User: Here are a bacterial STAS domain-containing protein from an unclassified Marinomonas and a nanobody designed against it.

Target: MMVLAEQERMICVKGDYTPTDLMGFHAQLDQCLAGLSKPKDLDLTHLQGSDSGLITLLLSFQRHANENQWQVKLINASDGIKGLIELSQLNEFFTLVEEDKPSLSSSL

Starting nanobody: DVQLVESGGGLVQPGGSLRLSCAASESSISPYILAWYRQGPGEQRELVAVIGREGGIFYADSVKGRFTISRDNAKNMVYLLMSNLRPEDTAVYYCNRFGRKPWGQGTQVTVSS

Co-folded model of the target and the binder:
Amino acid sequence: MMVLAEQERMICVKGDYTPTDLMGFHAQLDQCLAGLSKPKDLDLTHLQGSDSGLITLLLSFQRHANENQWQVKLINASDGIKGLIELSQLNEFFTLVEEDKPSLSSSL
Amino acid sequence: DVQLVESGGGLVQPGGSLRLSCAASESSISPYILAWYRQGPGEQRELVAVIGREGGIFYADSVKGRFTISRDNAKNMVYLLMSNLRPEDTAVYYCNRFGRKPWGQGTQVTVSS
């Protein structure tokens, strides 16, 4: 089950991808994005699973940022997600960044 | 600013084929990522396919293997070739720059059952 948590500088996606969760989670993400007044990165550090459905979610995130002319990053995408992006030749759509403890460091 | 106009929609039987066209004017499409979206009755607009400047193509799972997106930068055109159409493909189809508003008028595709 995927869970979304909005933080000051990022939106964190956590849990396990399942196809049955996709439609409901996508709607939650879209609602969160529609409410943003400033750019936030997408933190994928704690997301498990890889599937073409996840690519659709990432494209929705990136499309929203582009509509607002915001520069955003996908933080700590798993090797599975990076592999899907490479296989689909979608690297030009995203900015992939590796960071140590991106959400924890702001808490401590 | 590039203007995009969709065309080629119509009524088609299940199993049929249709080619949608997206004609650009005012500027070239070559610097842009371009996409087809669709919106069925009472549904939210959903991504169908996207095509990048450098050859990247992504299809929604519901259309993969049946639809083909392409671009012809010299003719300033984007296409969506739809094959093996199903009633659930009935929607208004929109061509747009990835991430840009406003949306065009779209072109209606109706697959009669």

How does the design sit?

Model: All the structures and binding verdicts here are computed, not measured. Numbering is sequential along each chain, not an antibody scheme.

The nanobody lies against a mostly helical surface. In CDR2, its F58 rests on the target's S52, I55, T56, L59 and L90, while its R53 and E54 meet the target's E92. Its I33, V50 and F98 gather around the target's F93, and CDR3 reaches the target's E67. Framework residues L47, Y37 and D61 contact the target's L59, R63 and S52, respectively.

User: The first trial is G99N in CDR3, where the glycine forms a backbone-to-backbone hydrogen bond with the target's E67. Is that bad news for predicted binding?

Model: Yes, very bad news. No reliable complex emerges. Glycine may permit a backbone shape or close approach that a side chain hinders. The starting design remains the running best.

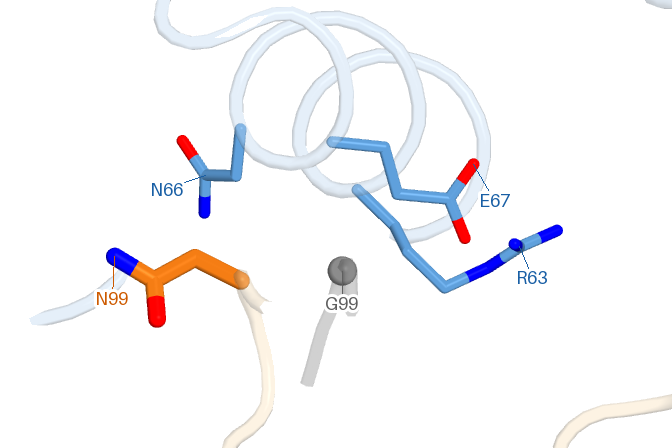
G99N near the target's R63, N66 and E67, with the old side chain gray, the new one orange and target residues blue. In every panel, a dashed line is a polar contact in that particular model; a bond that most other predictions lack is treated as absent in the text.

User: In CDR2, R53 has a salt bridge and a backbone hydrogen bond to the target's E92. Is R53T a predicted gain or loss?

Model: Seemingly a wash, so R53 stays. Threonine only grazes E92, while the binder's N96 gains a hydrogen bond to the target's R63. The salt bridge may be dispensable, or the new bond may compensate.

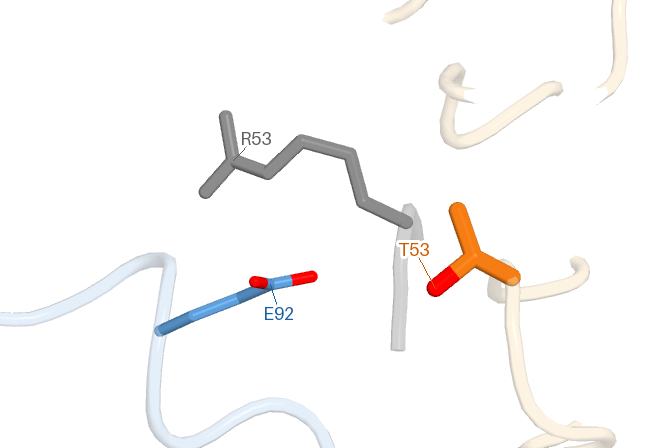
R53T beside the target's E92.

User: V50 in CDR2 leans on the target's F93. Does V50M make a better binder in the predictions?

Model: No, a worse one, and its placement is uncertain. Methionine is also hydrophobic, but probably too long for this space. V50 stays.

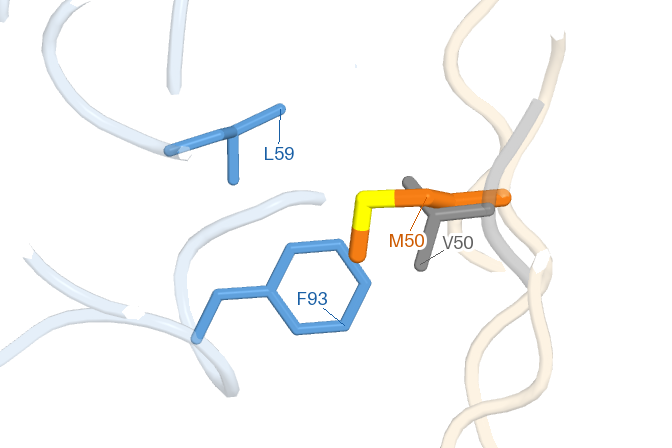
V50M with the target's L59 and F93.

User: I33 in CDR1 contacts the target's F93, and R100 in CDR3 brushes its E67. Which is predicted to bind more tightly, I33V+R100I or the running best?

Model: The running best, by far. The variant finds no dependable binding position. Valine may cover F93 less well, but the edits' effects can't be separated.

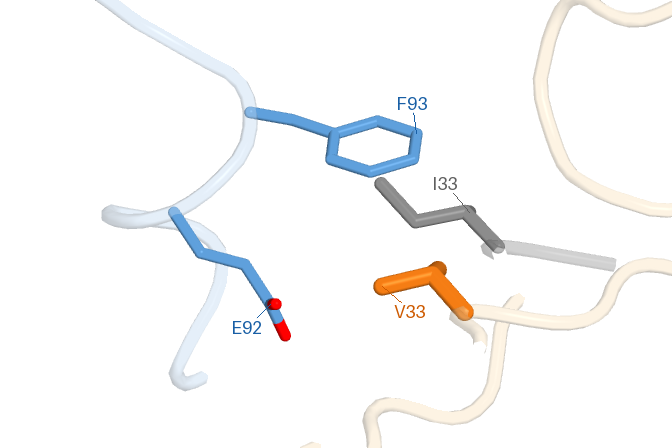
I33V with the target's E92 and F93.

User: F58 in CDR2 covers the target's S52, I55, T56, L59 and L90. Is F58H bad news for modelled binding?

Model: No, it's good news, and it becomes the running best. Histidine keeps contact with I55, T56, L59 and L90 and adds a hydrogen bond to T56. A polar ring probably suits a patch that mixes hydrocarbon with hydroxyl groups.

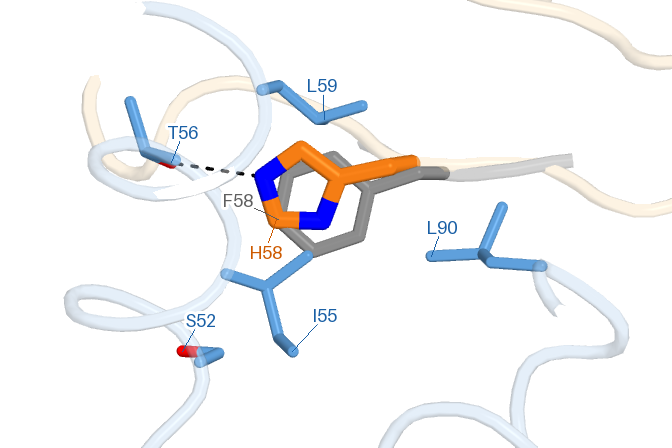
F58H among the target's S52, I55, T56, L59 and L90.

User: R53E+Y59L changes the CDR2 arginine paired with the target's E92 and a tyrosine that skims its T56. A predicted gain or loss?

Model: Seemingly a large loss, with no credible docking, so both are dropped. Since threonine is tolerated at 53, repulsion between the new glutamate and E92 is a likelier cause than the missing salt bridge. Y59L could also contribute.

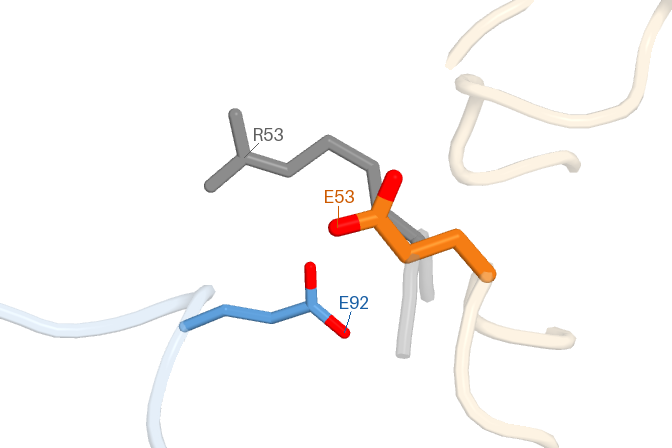
R53E beside the target's E92.

User: I57 in CDR2 lightly touches the target's S88 and L90, and H58 holds the patch around its T56. Does I57R+H58V improve predicted binding?

Model: No, it makes it far worse, leaving the pose unresolved. Valine offers neither histidine's ring nor its hydrogen bond, and arginine may fit poorly by L90. Either could be responsible, and neither is kept.

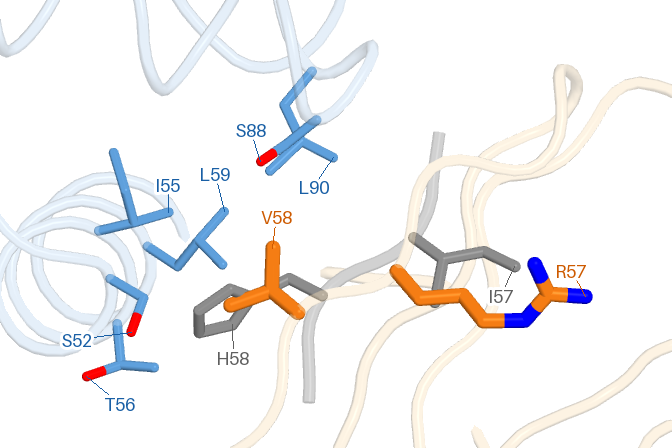
I57R+H58V with the target's S52, I55, T56, L59, S88 and L90.

User: K101 in CDR3 lies against the target's E67. Which should bind more tightly, K101R or the running best?

Model: Neither; they look equivalent in the predictions. Arginine forms a salt bridge with E67, but such pairs often add little when water competes for the charges. K101 stays.

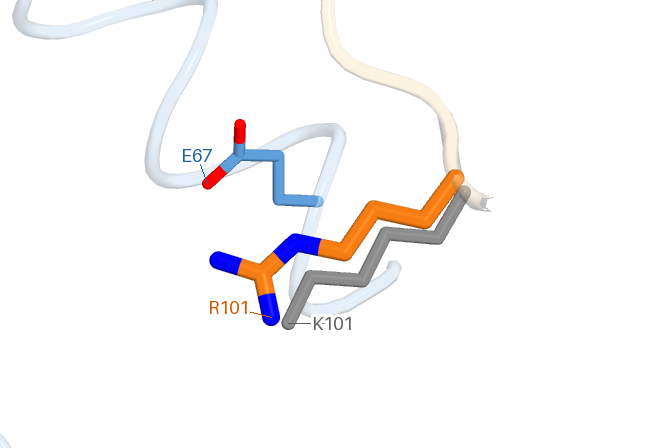
K101R beside the target's E67.

User: G52 in CDR2 makes only faint contact with the target's E92 and F93. Is G52S bad news for expected binding?

Model: Yes, very bad news, so glycine stays. Serine presses on E92 and F93, and the binder's R53 gains contact with E92, but the binder's E54 loses its backbone hydrogen bond to E92. Even a small side chain seems to push this loop out of position.

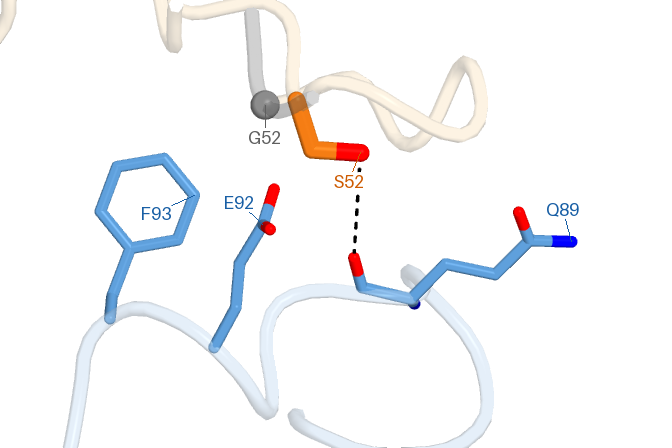
G52S with the target's Q89, E92 and F93.

User: G55, in the same loop, just reaches the target's Q89. Is G55S a computed gain or loss?

Model: Seemingly a loss, and it isn't kept. Serine forms a hydrogen bond with Q89, yet the binder's E54 again loses its backbone bond to E92. The turn probably depends on glycine's flexibility.

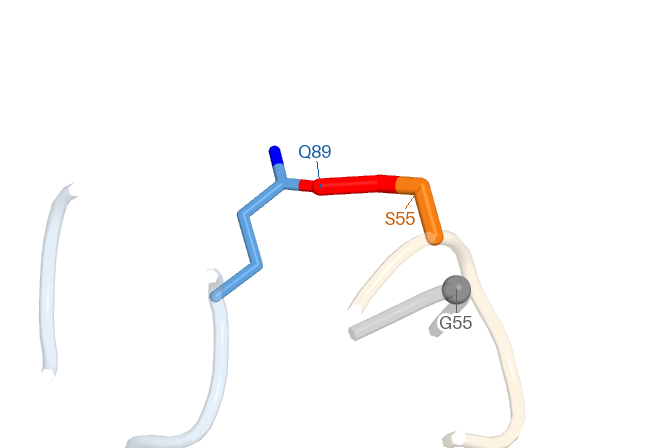
G55S beside the target's Q89.

User: G52P+F98A changes the glycine near the target's E92 and F93, and the CDR3 ring contacting its L59, Q62, R63 and F93. Does that make a better predicted binder?

Model: No, a far worse one, with no convincing complex. Proline may distort CDR2, and alanine removes a broad hydrophobic contact. Their shares are unknown, and both are discarded.

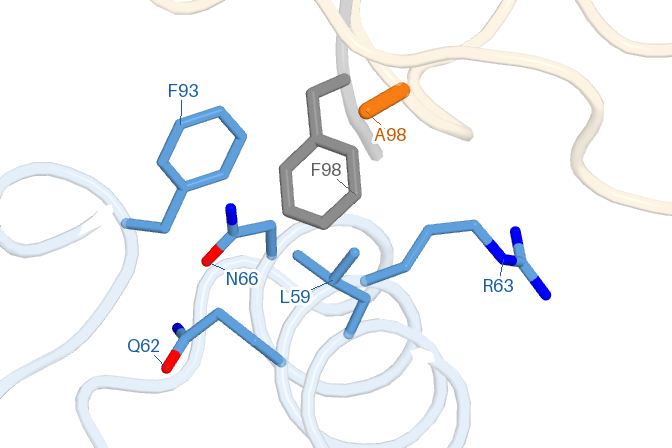
F98A with the target's L59, Q62, R63, N66 and F93, the variant laid onto the earlier design's pose.

User: G99E replaces the glycine whose backbone bonds to the target's E67. Which is modelled to bind more tightly, this variant or the running best?

Model: The running best. Glutamate settles against the target's N66, and the backbone bond disappears. Nearby E67 might repel it, but neutral asparagine also does badly, so losing glycine is the likelier common cause.

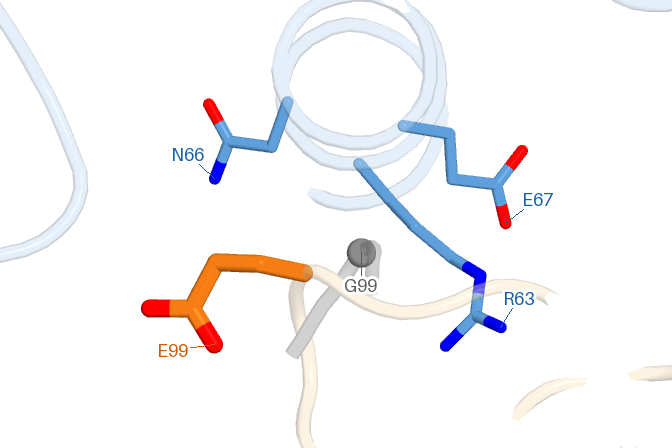
G99E near the target's R63, N66 and E67.

User: In CDR2, V50 touches the target's F93 and E54 has its backbone bond to E92. Is V50I+E54K bad news for predicted binding?

Model: No, it's good news, and the pair joins H58 in the running best. Isoleucine reaches the target's L59 as well as F93, while lysine keeps the backbone bond. Extra hydrophobic contact or a positive charge near E92 might help, but this trial can't say which.

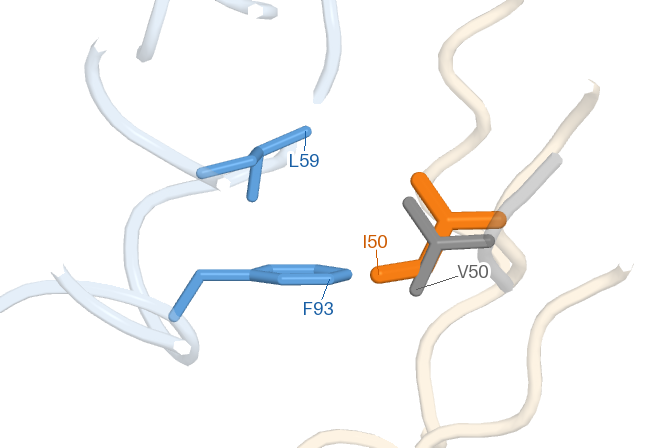
V50I with the target's L59 and F93.

User: I50 now contacts the target's L59 and F93, and G55 grazes its Q89. Is I50F+G55K a predicted gain or loss?

Model: Seemingly a large loss, so neither carries forward. The nanobody docks differently, with F50 against the target's K82 and K55 making no lasting contact. The ring may overfill the original site, and replacing G55 is already costly with serine.

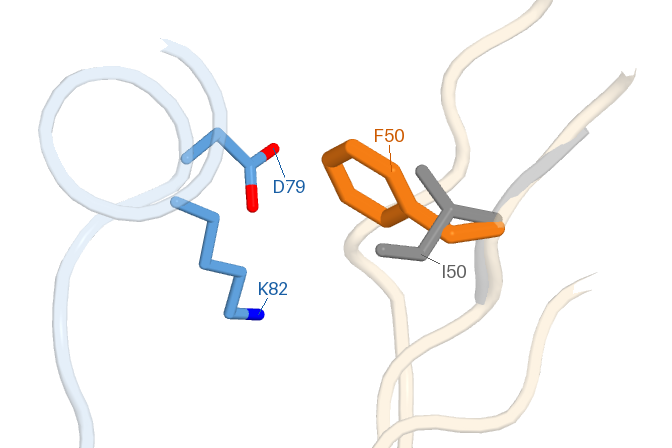
I50F with the target's D79 and K82, the earlier binder laid onto the variant's pose.

User: Here I33 contacts the target's E92 and F93, and F98 its L59, Q62 and R63. Does I33F+F98N improve modelled binding?

Model: No, it makes it far worse, and no trustworthy pose remains. Phenylalanine could crowd position 33, while asparagine is a small, polar substitute for the ring at 98. Blame can't be assigned, and both are dropped.

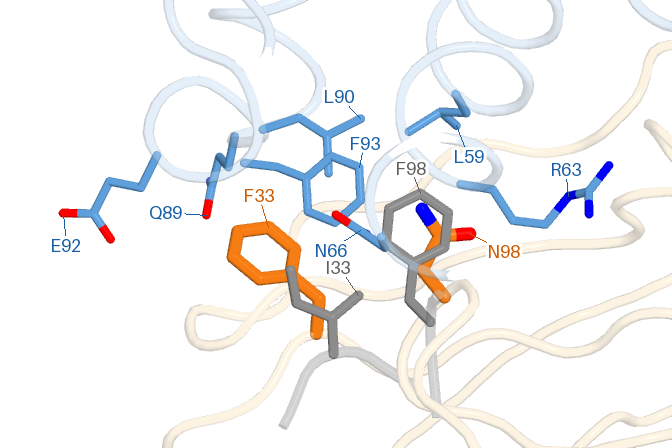
I33F+F98N with the target's L59, R63, N66, Q89, L90, E92 and F93.

User: I33 still meets the target's E92 and F93, and R100 now has a backbone hydrogen bond to its R63. Which is predicted to bind more tightly, I33L+R100Y or the running best?

Model: The variant, which becomes the running best. Leucine keeps both contacts, tyrosine has no consistent partner, and the binder's F98 regains the target's F93. The hydrophobic cluster may fit together better, though neither edit can be credited alone.

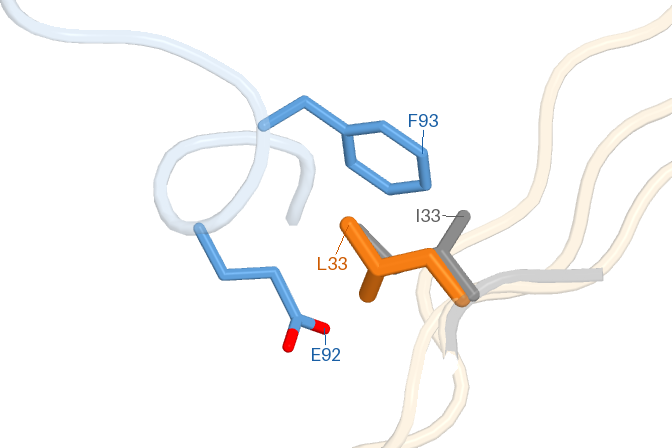
I33L with the target's E92 and F93.

User: K54 in this design only skims the target's Q89 and E92. Is K54E bad news for expected binding?

Model: No, neither good nor bad, so K54 stays. Glutamate makes the backbone hydrogen bond to E92. Either charge can form that bond, which suggests the side chain's charge matters little here.

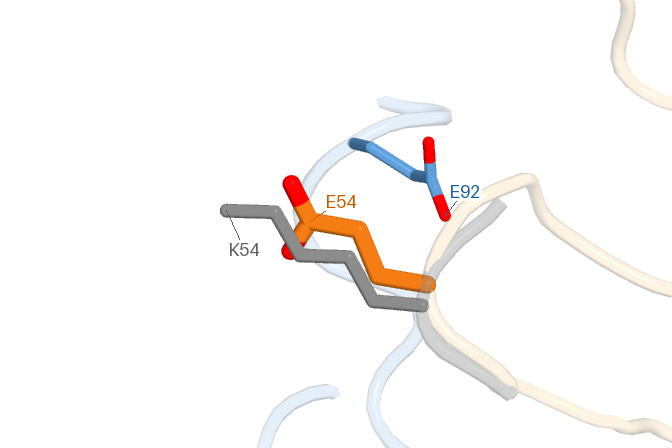
K54E beside the target's E92.

User: I50 sits against the target's L59 and F93. Is I50V a predicted gain or loss?

Model: Seemingly a gain, and it is kept. Valine holds both contacts, and the binder's L47 regains the target's L59. The smaller side chain may let its neighbors settle closer. Isoleucine arrived in a successful pair, but with L33 and Y100 present, valine is preferred.

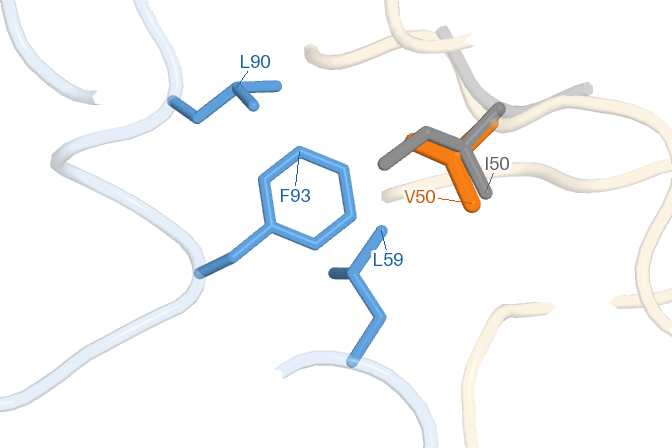
I50V with the target's L59, L90 and F93.

User: Which design is best overall?

Model: That last variant, which is I33L+E54K+F58H+R100Y relative to the start. Its predicted binding is far better, and its interface is modelled with confidence.

Final nanobody: DVQLVESGGGLVQPGGSLRLSCAASESSISPYLLAWYRQGPGEQRELVAVIGRKGGIHYADSVKGRFTISRDNAKNMVYLLMSNLRPEDTAVYYCNRFGYKPWGQGTQVTVSS

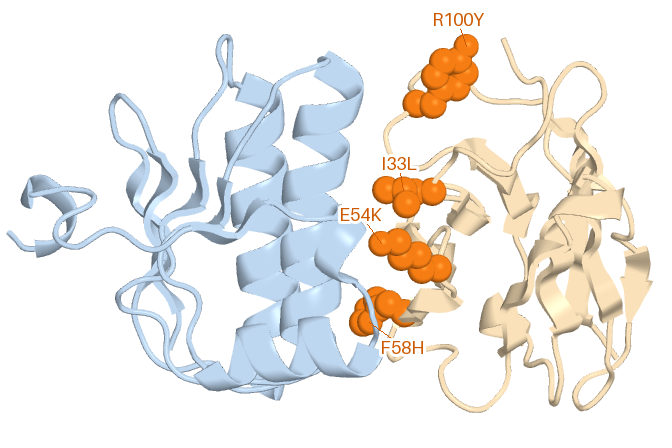
The whole final complex, target pale blue and binder pale orange, with side chains that differ from the start as orange spheres.

User: What does this target want from a binder?

Model: The predictions favor a snug hydrophobic cover for the target's L59 and F93, supplied by the binder's L33, L47, V50 and F98. Position 50 suits a compact, branched side chain. The ring at 98 looks worth preserving, although it is only replaced alongside other edits. At 58, they favor histidine, which lies against the target's I55, L59 and L90 while hydrogen bonding to its T56.

Around that core, the binder's R53 and K54 form backbone hydrogen bonds to the target's E92, its I57 to S88, and its G99 to E67. Framework Y37 meets the target's R63, and D61 and K64 bond to its S52. Salt bridges from binder positions 53 and 101 appear optional, and 54 accepts either charge.

The predictions disfavor replacing the binder's glycines at 52, 55 and 99, or putting a long side chain at 50. Less certainly, they disfavor aromatic bulk at 33 or 50 and a negative charge at 53. An added contact seems a poor trade when it disturbs the loop backbone.